# Mutating a minibinder against FliW

The target is the flagellar assembly factor FliW from Paenibacillaceae: MWIETAVLGRIEIAPEQVYLFPKGLPGFEEELRFAILPVEDTGFCYLQSLANAELAFVLINPFSIVPEYEFRLSEEDQLELGIEDQVIVYSIVTLREPFKRSTLNLLAPIVLSPATGSGRQVVLHHNDYGARHPLAAAGEGA

The starting design is a 75-residue minibinder: SYFELPPPEDDEANALFGVPLRLRAPSDSAEAARRARRGLRQLLRELDEYIRRRYPGSRSAVVRISDNLTFIADQ

Co-folded model of the target and the binder:
Amino acid sequence: MWIETAVLGRIEIAPEQVYLFPKGLPGFEEELRFAILPVEDTGFCYLQSLANAELAFVLINPFSIVPEYEFRLSEEDQLELGIEDQVIVYSIVTLREPFKRSTLNLLAPIVLSPATGSGRQVVLHHNDYGARHPLAAAGEGA
Amino acid sequence: SYFELPPPEDDEANALFGVPLRLRAPSDSAEAARRARRGLRQLLRELDEYIRRRYPGSRSAVVRISDNLTFIADQ
């Protein structure tokens, strides 16, 4: 299928790249379908709205930055996602200039269920993860 | 800059969930749009190179639930 994107122009995507977000994202509740678009030769992807070419988020694998990253999904989140045996976890990146000031949101990850093609942004509770975790070495910025 | 900074009037909910990437609205020029996309890709490549050097190793974003139940349930 073909979609319009501000970040890549008009592109063809496979159906497996599309995830249904039944409640959208917080602040974007009307955006029900997003595509995961790899950024070539990088570990990033875009989370691109299918309906709004101007709406995308930059995603990174949080385990690459914080290998000990761990969390609990609530029973409600597990049921809504239709989780079987796997999830995919991404953090939203806020790009900054200079790029070393960029941050990732460890507090509210994007969680995808490949079994159902569903996604949700979940807010973690009872842990110390921040919404603006720096990408620069913590020892340098702490 | 090829993208907008997060708005200064972000409320607590927007701060909590992150902000979308927005390219600076170029004029109607297709050339300006291509420049903005190229600048964004270059920025992401530079950041990716920094990350790979700073955080060596390969990790999967795929998490198995049987492993995660122990990992999740302890929180």

The site is broad. The binder's first helix and the following loop lie along FliW's P26, F28, F57 and V123. Its second helix covers a hydrophobic patch around FliW's F44, Y46, L95 and F99, and a short strand pairs with the target backbone from D85 to V89.

All structures and changes in binding here are computed predictions, with no measurement to confirm them. Each candidate mutates the best design so far, and its mutations carry forward only if it scores above that design.

1. What happens with L44R, R52M, I72W and Q75M? The binder's L44 sits among target V39, F44, Y46 and L95, while the other three only graze FliW. The candidate scores far below the starting design, and no reliable placement emerges. A charge in the hydrophobic patch is the likeliest cause, though it is not tested alone.

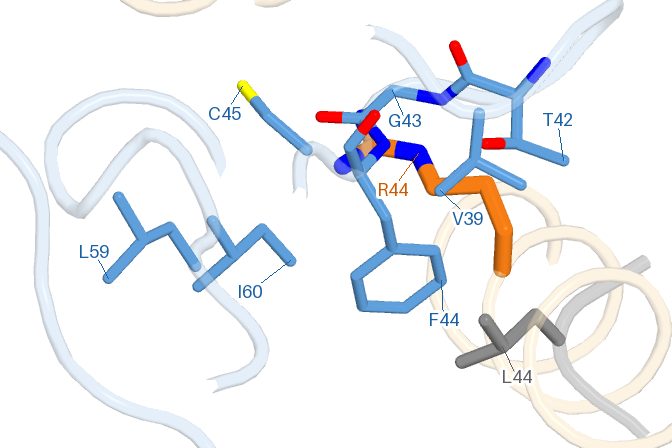
L44R overlaid on the earlier pose near target V39 and F44, with the old side chain gray, the new one orange and target residues blue. Here and below, any dashes link polar atoms that lie close in one sampled model; the text goes by what most predictions agree on, which may be fewer bonds.

2. How do L16M, R45M, E46K and N68D fare? In the binder, L16 touches target L107, R45 forms a salt bridge with target D41, E46 lies against target F99, and N68 has no steady partner. Predicted binding is about unchanged. The L107 contact and salt bridge go, K46 still meets F99, and D68's backbone bonds to target R72, so the losses may be minor or offset.

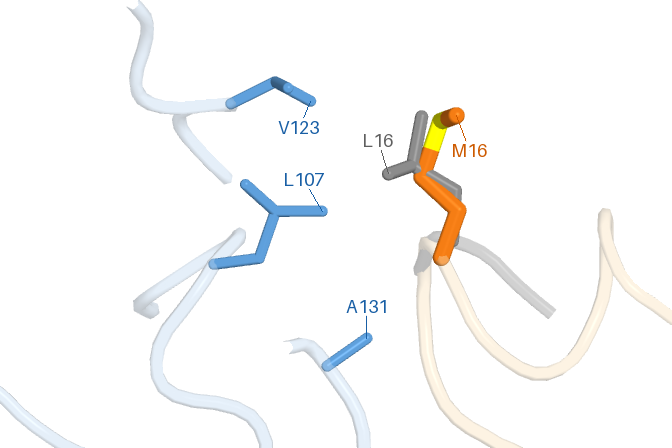
L16M beside target L107, V123 and A131.

3. What about R37Q, V62S and F71Y? R37 hydrogen-bonds to the backbone of FliW's A6 and touches its V7 and L8; V62 meets target Q86, and F71 target E70. The candidate scores level with the start. Q37 keeps arginine's contacts, suggesting the charge is dispensable. S62 bonds to Q86, and Y71 moves against target F63, F71, V87 and V89 without net benefit.

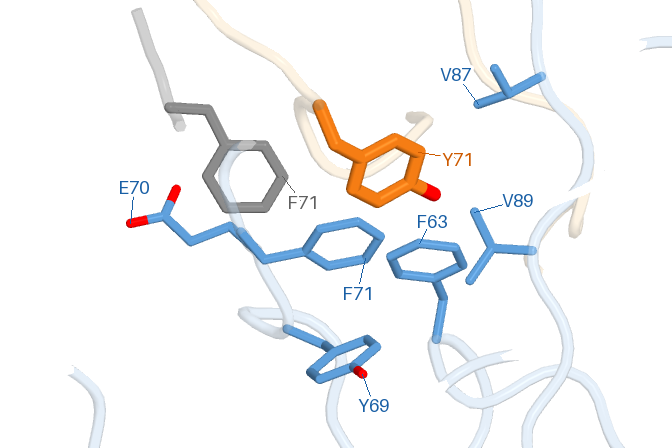
F71Y near target F63, E70 and V87, with the old binder overlaid on the new pose.

4. Do L21H, L40F and Q75L change the picture? Both leucines touch target Y46, with L21 also on target V58 and L40 on target V7; Q75 is peripheral. The modelled interface deteriorates. H21 keeps its backbone bond to target A56 but leaves Y46, and both H21 and F40 reach target L95. A polar ring and extra bulk may fit this hydrophobic corner less well.

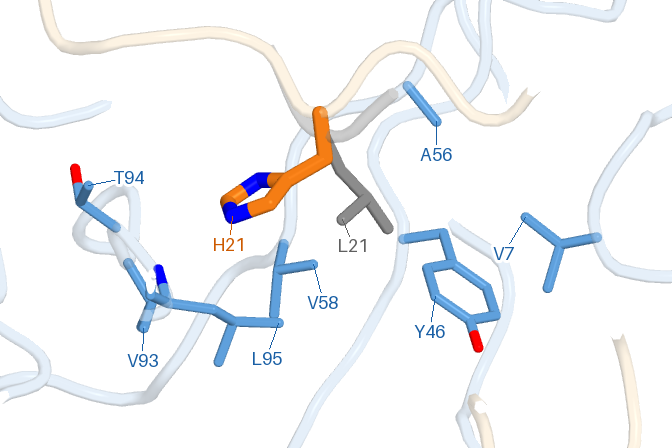
L21H among target Y46, A56, V58 and L95.

5. What follows from A15E, R37A, R52G and F71N? R37 holds FliW's A6 to L8 loop, F71 touches target E70, and A15 and R52 make only glancing contact. The set is predicted to weaken binding. E15 gains a salt bridge to target R132, but A37 retains only V7 and N71 leaves E70. Loosening the hold on that loop plausibly outweighs the new charge pair.

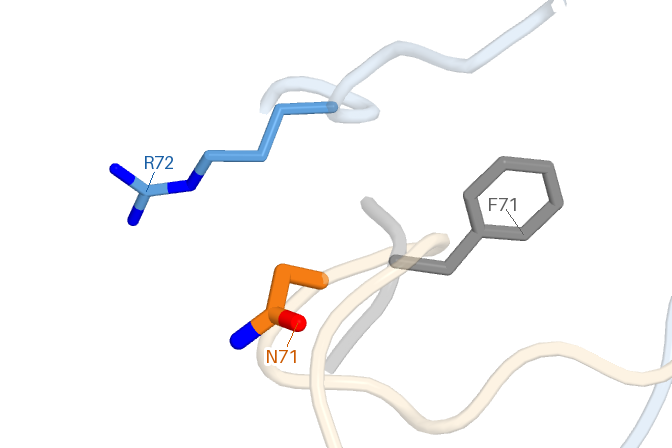
F71N near target R72, with the old binder overlaid on the new pose.

6. How does the binder respond to V19P, L21M, D48L and R52W? L21 pairs with target A56, D48 bonds to the backbone of target G43, and V19 and R52 skim the surface. It is far less likely to bind, by the model, and has no dependable pose. Leucine cannot make aspartate's side-chain hydrogen bond, and proline may distort the loop; either could contribute.

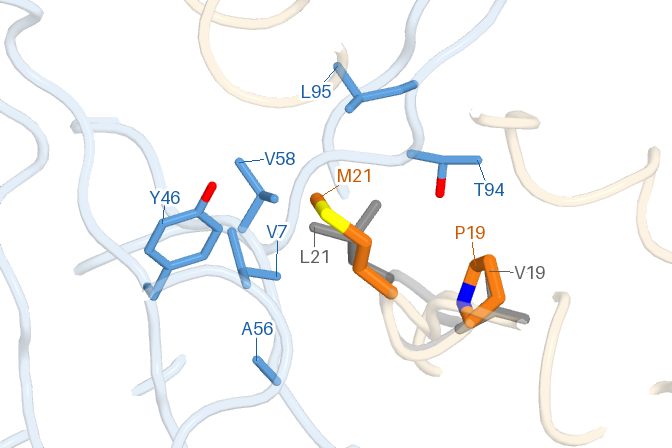
L21M and V19P near target Y46, A56 and T94.

7. What do V62S, V63S and I65R do? V62 touches target Q86, while V63 and I65 pair with the backbones of target V87 and D85. The prediction hardly moves. Yet the pose shifts, and S63 and R65 have no lasting target contact. This strand may contribute less than its tidy pairing suggests.

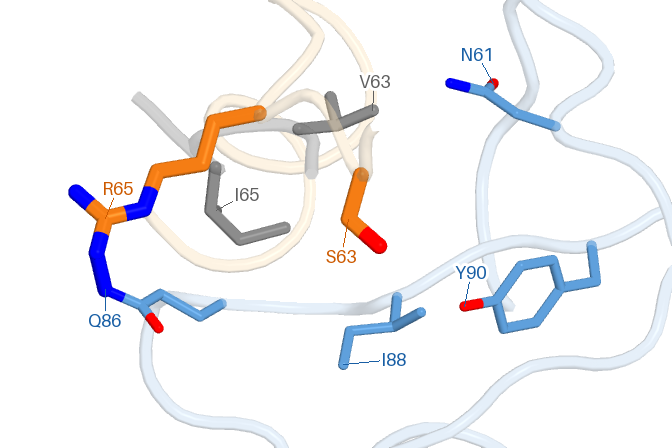
I65R and V63S near target Q86 and I88, with the old binder overlaid on the new pose.

8. Where do V19Q, P20F and Y55L lead? V19 brushes FliW, P20 nestles against its F28, L55 and F57, and Y55 touches target I65 and bonds to the backbone of target L135. The modelled interface deteriorates sharply, leaving no trustworthy arrangement to inspect. Losing proline's compact, rigid shape or tyrosine's hydroxyl could explain it.

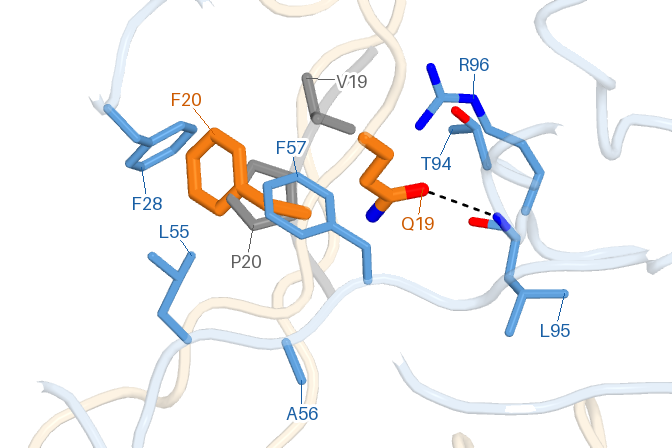
P20F and V19Q beside target F28, L55 and F57.

9. What comes of L40W, R45L, A61Y and R64L? L40 touches target V7 and Y46, R45 pairs with target D41, A61 bonds to target V89, and R64 is marginal. These mutations are expected to hurt badly. The pose shifts: W40 bonds to Y46 but leaves V7, and Y61 trades the V89 backbone bond for contact with target F63. The two large rings may not fit the original arrangement.

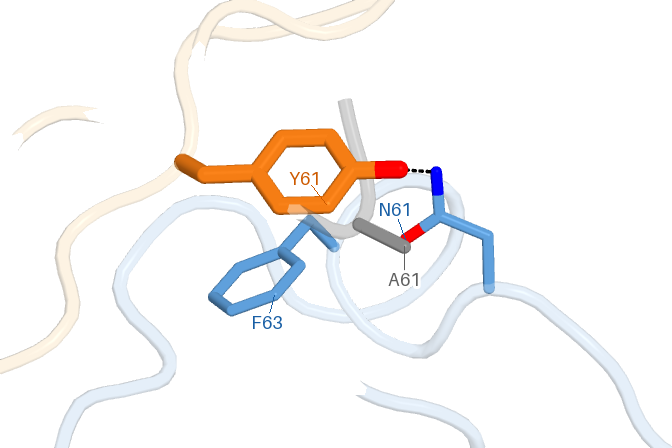
A61Y near target N61 and F63, with the old binder overlaid on the new pose.

10. Do F17H, L43F, V62L and I72V matter? F17 rests on target P26, Q121 and V123, L43 on target F99, and V62 on target Q86; I72 makes little contact. The candidate is about as likely to bind, by the model. H17 keeps only P26, while F43 adds target L95 and L62 adds target I88, perhaps balancing the loss.

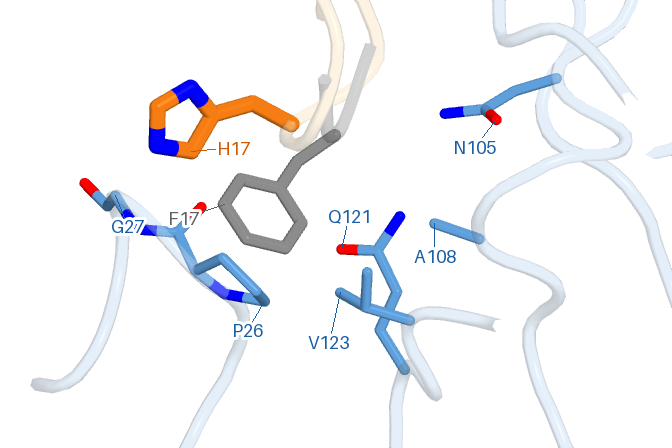
F17H beside target P26, Q121 and V123.

11. And P6L, F17R and E46D? P6 lies on target T94 and R96, F17 on the target's P26 patch, and E46 on target F99. Predicted binding stays about the same. L6 disengages, R17 keeps P26 and a backbone bond to target Q121, and D46 still touches F99. These positions appear fairly tolerant.

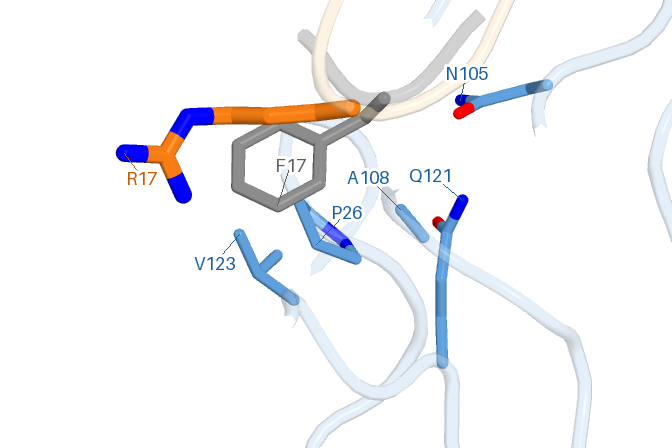
F17R beside target P26, Q121 and V123.

12. What is the effect of P8E, F17Y and L69R? Of the three old residues, only F17 steadily touches FliW, at its P26, Q121 and V123. The set is predicted to strengthen binding and becomes the best design so far. Y17 preserves those contacts, E8 forms a salt bridge with target R101, and R69 grazes target Q78. Adding a charge pair while keeping the aromatic packing is a plausible reason, though no mutation is isolated.

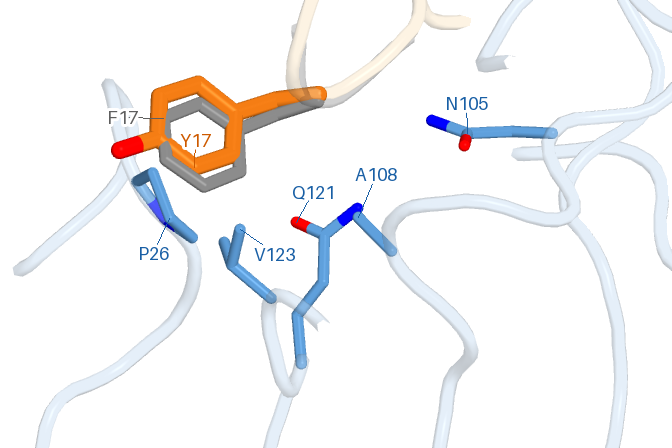
F17Y beside target P26, Q121 and V123.

13. How do L44T, Y50D, R59S and R64K fare on this new background? L44 fills the hydrophobic patch, Y50 meets target K100, A136 and E140, R59 touches target N61, F63 and P67, and R64 is peripheral. The candidate scores far below the best design so far, with no convincing pose. Stripping hydrophobic surface from the second helix is a likely cause.

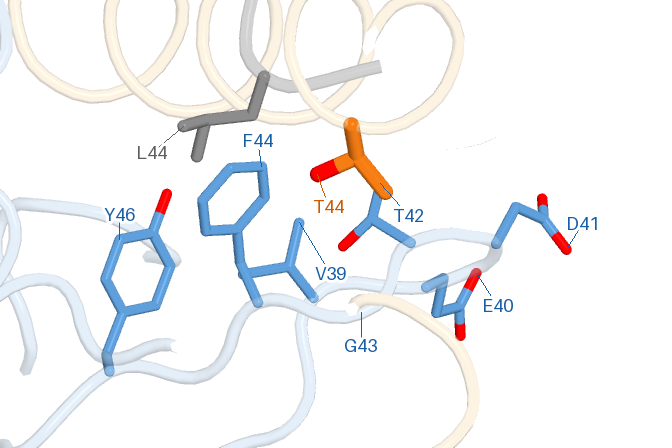
L44T overlaid on the earlier pose near target V39, F44 and Y46.

14. What about L47A, R59L and V62W? L47 contacts target F44, F99 and L135, R59 lies on target F63 and P67, and V62 on target Q86. The modelled interface is comparable. A47 gives up L135, L59 keeps arginine's contacts, and W62 adds target I88 and P114. Position 59 seems to work through its backbone and nonpolar atoms more than its charge.

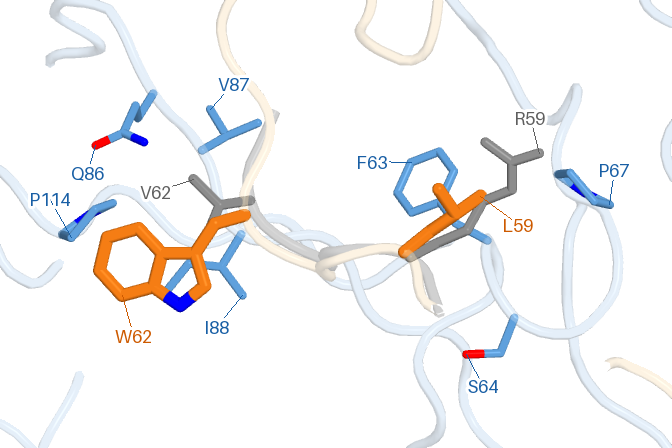
R59L and V62W near target F63, P67, Q86 and I88.

15. What happens with L16F, R22K, L23K and D48N? L16 meets target N105, L107 and V123, D48 holds target T42 to F44, and R22 and L23 touch only lightly. The changes are expected to hurt. F16 and N48 keep the old contacts and K23 reaches target A6, while binder F3, P6 and V19 lose some packing. The local contacts do not explain the decline.

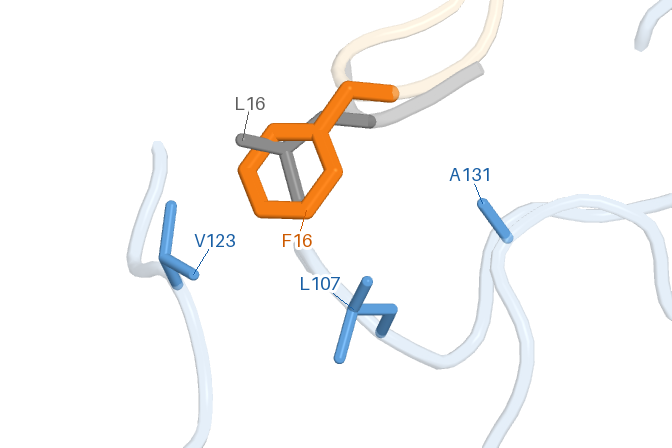
L16F beside target L107, V123 and A131.

16. Where do D10E, R37W, R54Y and I65H lead? D10 and R54 form salt bridges with target R132 and E140, R37 holds FliW's A6 to L8 loop, and I65 touches target I83 and D85. The candidate is less likely to bind, by the model. E10 switches to target R96, Y54 loses the charge pair, W37 leaves L8, and H65 keeps only its backbone bond. Several small losses may add up.

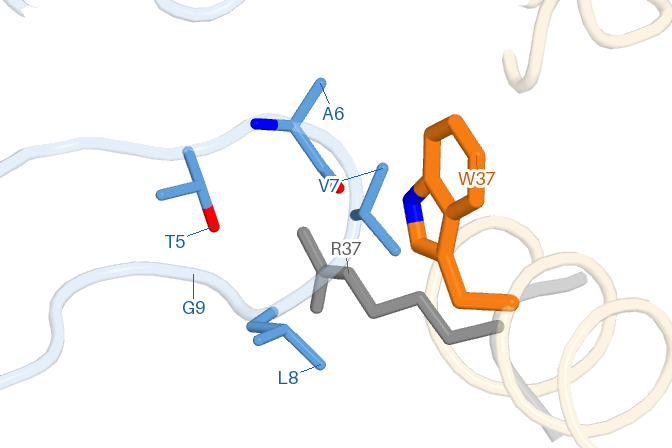
R37W beside target A6, V7 and L8.

17. What do V19L, P20E, Y55A and I72L do? V19 touches target T94, P20 sits on target F28, L55 and F57, Y55 holds target I65 and L135, and I72 is free. They are predicted to weaken binding greatly, and the binder cannot be placed reliably. A charge on a hydrophobic surface and a missing ring are both suspects. As in candidate 8, positions 19, 20 and 55 change together, so their effects cannot be separated.

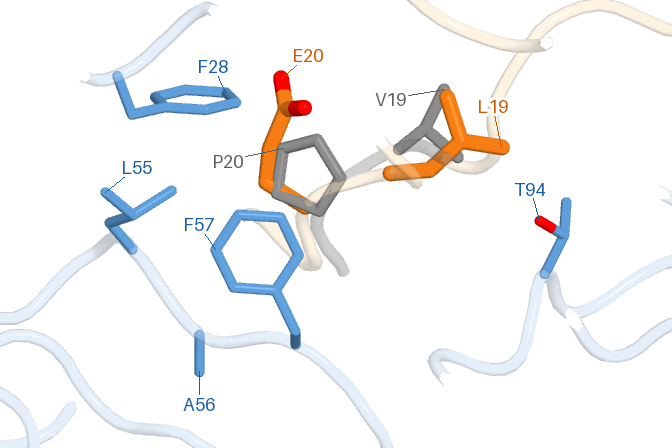
P20E and V19L near target F28, F57 and T94.

18. How does the binder respond to I51L, A61P, I65R and A73D? I51 touches target F44 and L135, A61 and I65 pair with target V89 and D85, and A73 has no steady partner. The modelled interface improves, and all four carry forward. L51 adds target I65, P61 adds target I88, R65 bonds to the backbone of target E84, and D73 brushes target R72. Both backbone pairings survive. Proline may stiffen the approach to the strand, but the credit belongs to the set.

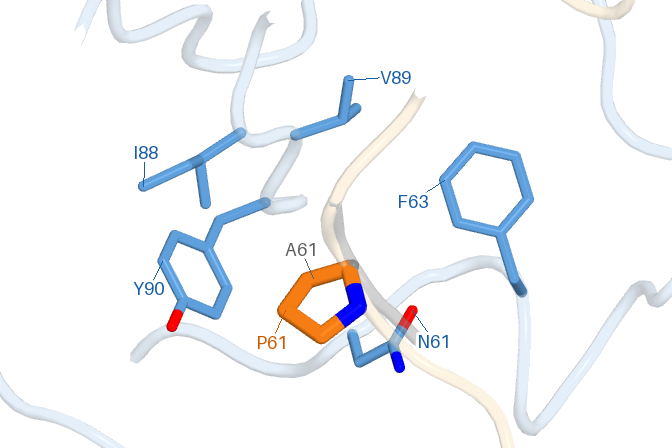
A61P among target N61, I88, V89 and Y90.

19. What comes of D11E, L16P and V62S? D11 has no steady contact, L16 meets target N105, L107 and V123, and V62 touches target Q86. The candidate scores below the best design so far. P16 keeps its contacts, S62 bonds to Q86, and E11 engages target T94, R96 and R132, but binder F3 and P6 lose packing on R96. E11 may displace them, or proline may strain the first helix.

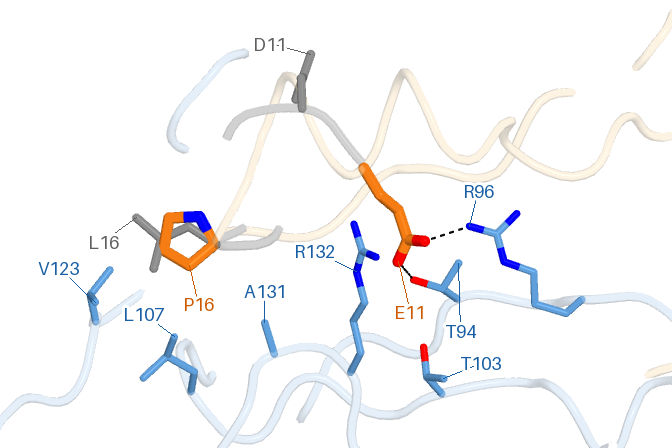
L16P and D11E near target T94, R96, L107 and R132.

The best design overall is candidate 18, which carries P8E, F17Y, I51L, A61P, I65R, L69R and A73D and is predicted to bind better than the start: SYFELPPEEDDEANALYGVPLRLRAPSDSAEAARRARRGLRQLLRELDEYLRRRYPGSRSPVVRRSDNRTFIDDQ

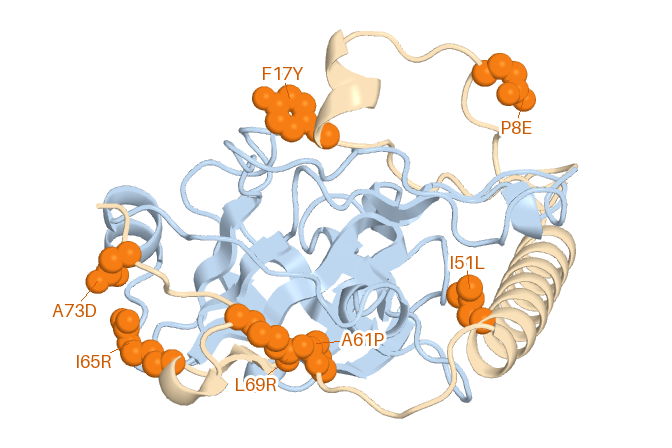
The final complex, with FliW pale blue, the binder pale orange and side chains that differ from the start as orange spheres.

What does FliW want from a binder? Since mutations always come in groups, each preference is an inference. The predictions favor a hydrophobic face on the binder's second helix, with L40, L44 and L51 covering the patch around target F44 and Y46, flanked by hydrogen bonds from binder D48, Y50 and Y55. They also favor compact P20 against target F28 and F57, aliphatic L21 against target Y46 and V58, and arginine or glutamine at binder position 37 to reach both A6 and L8 of FliW.

Around that core, the favored design has an acidic residue at position 8 for target R101, an aromatic at 17, proline at 61 and arginine at 65, although position 17 and the strand tolerate variety. The predictions argue against polar or charged residues at binder position 44, large rings at 40 and 61, and replacing P20 and Y55 together. A new salt bridge at the rim is no guarantee of better predicted binding if existing packing is lost along the way.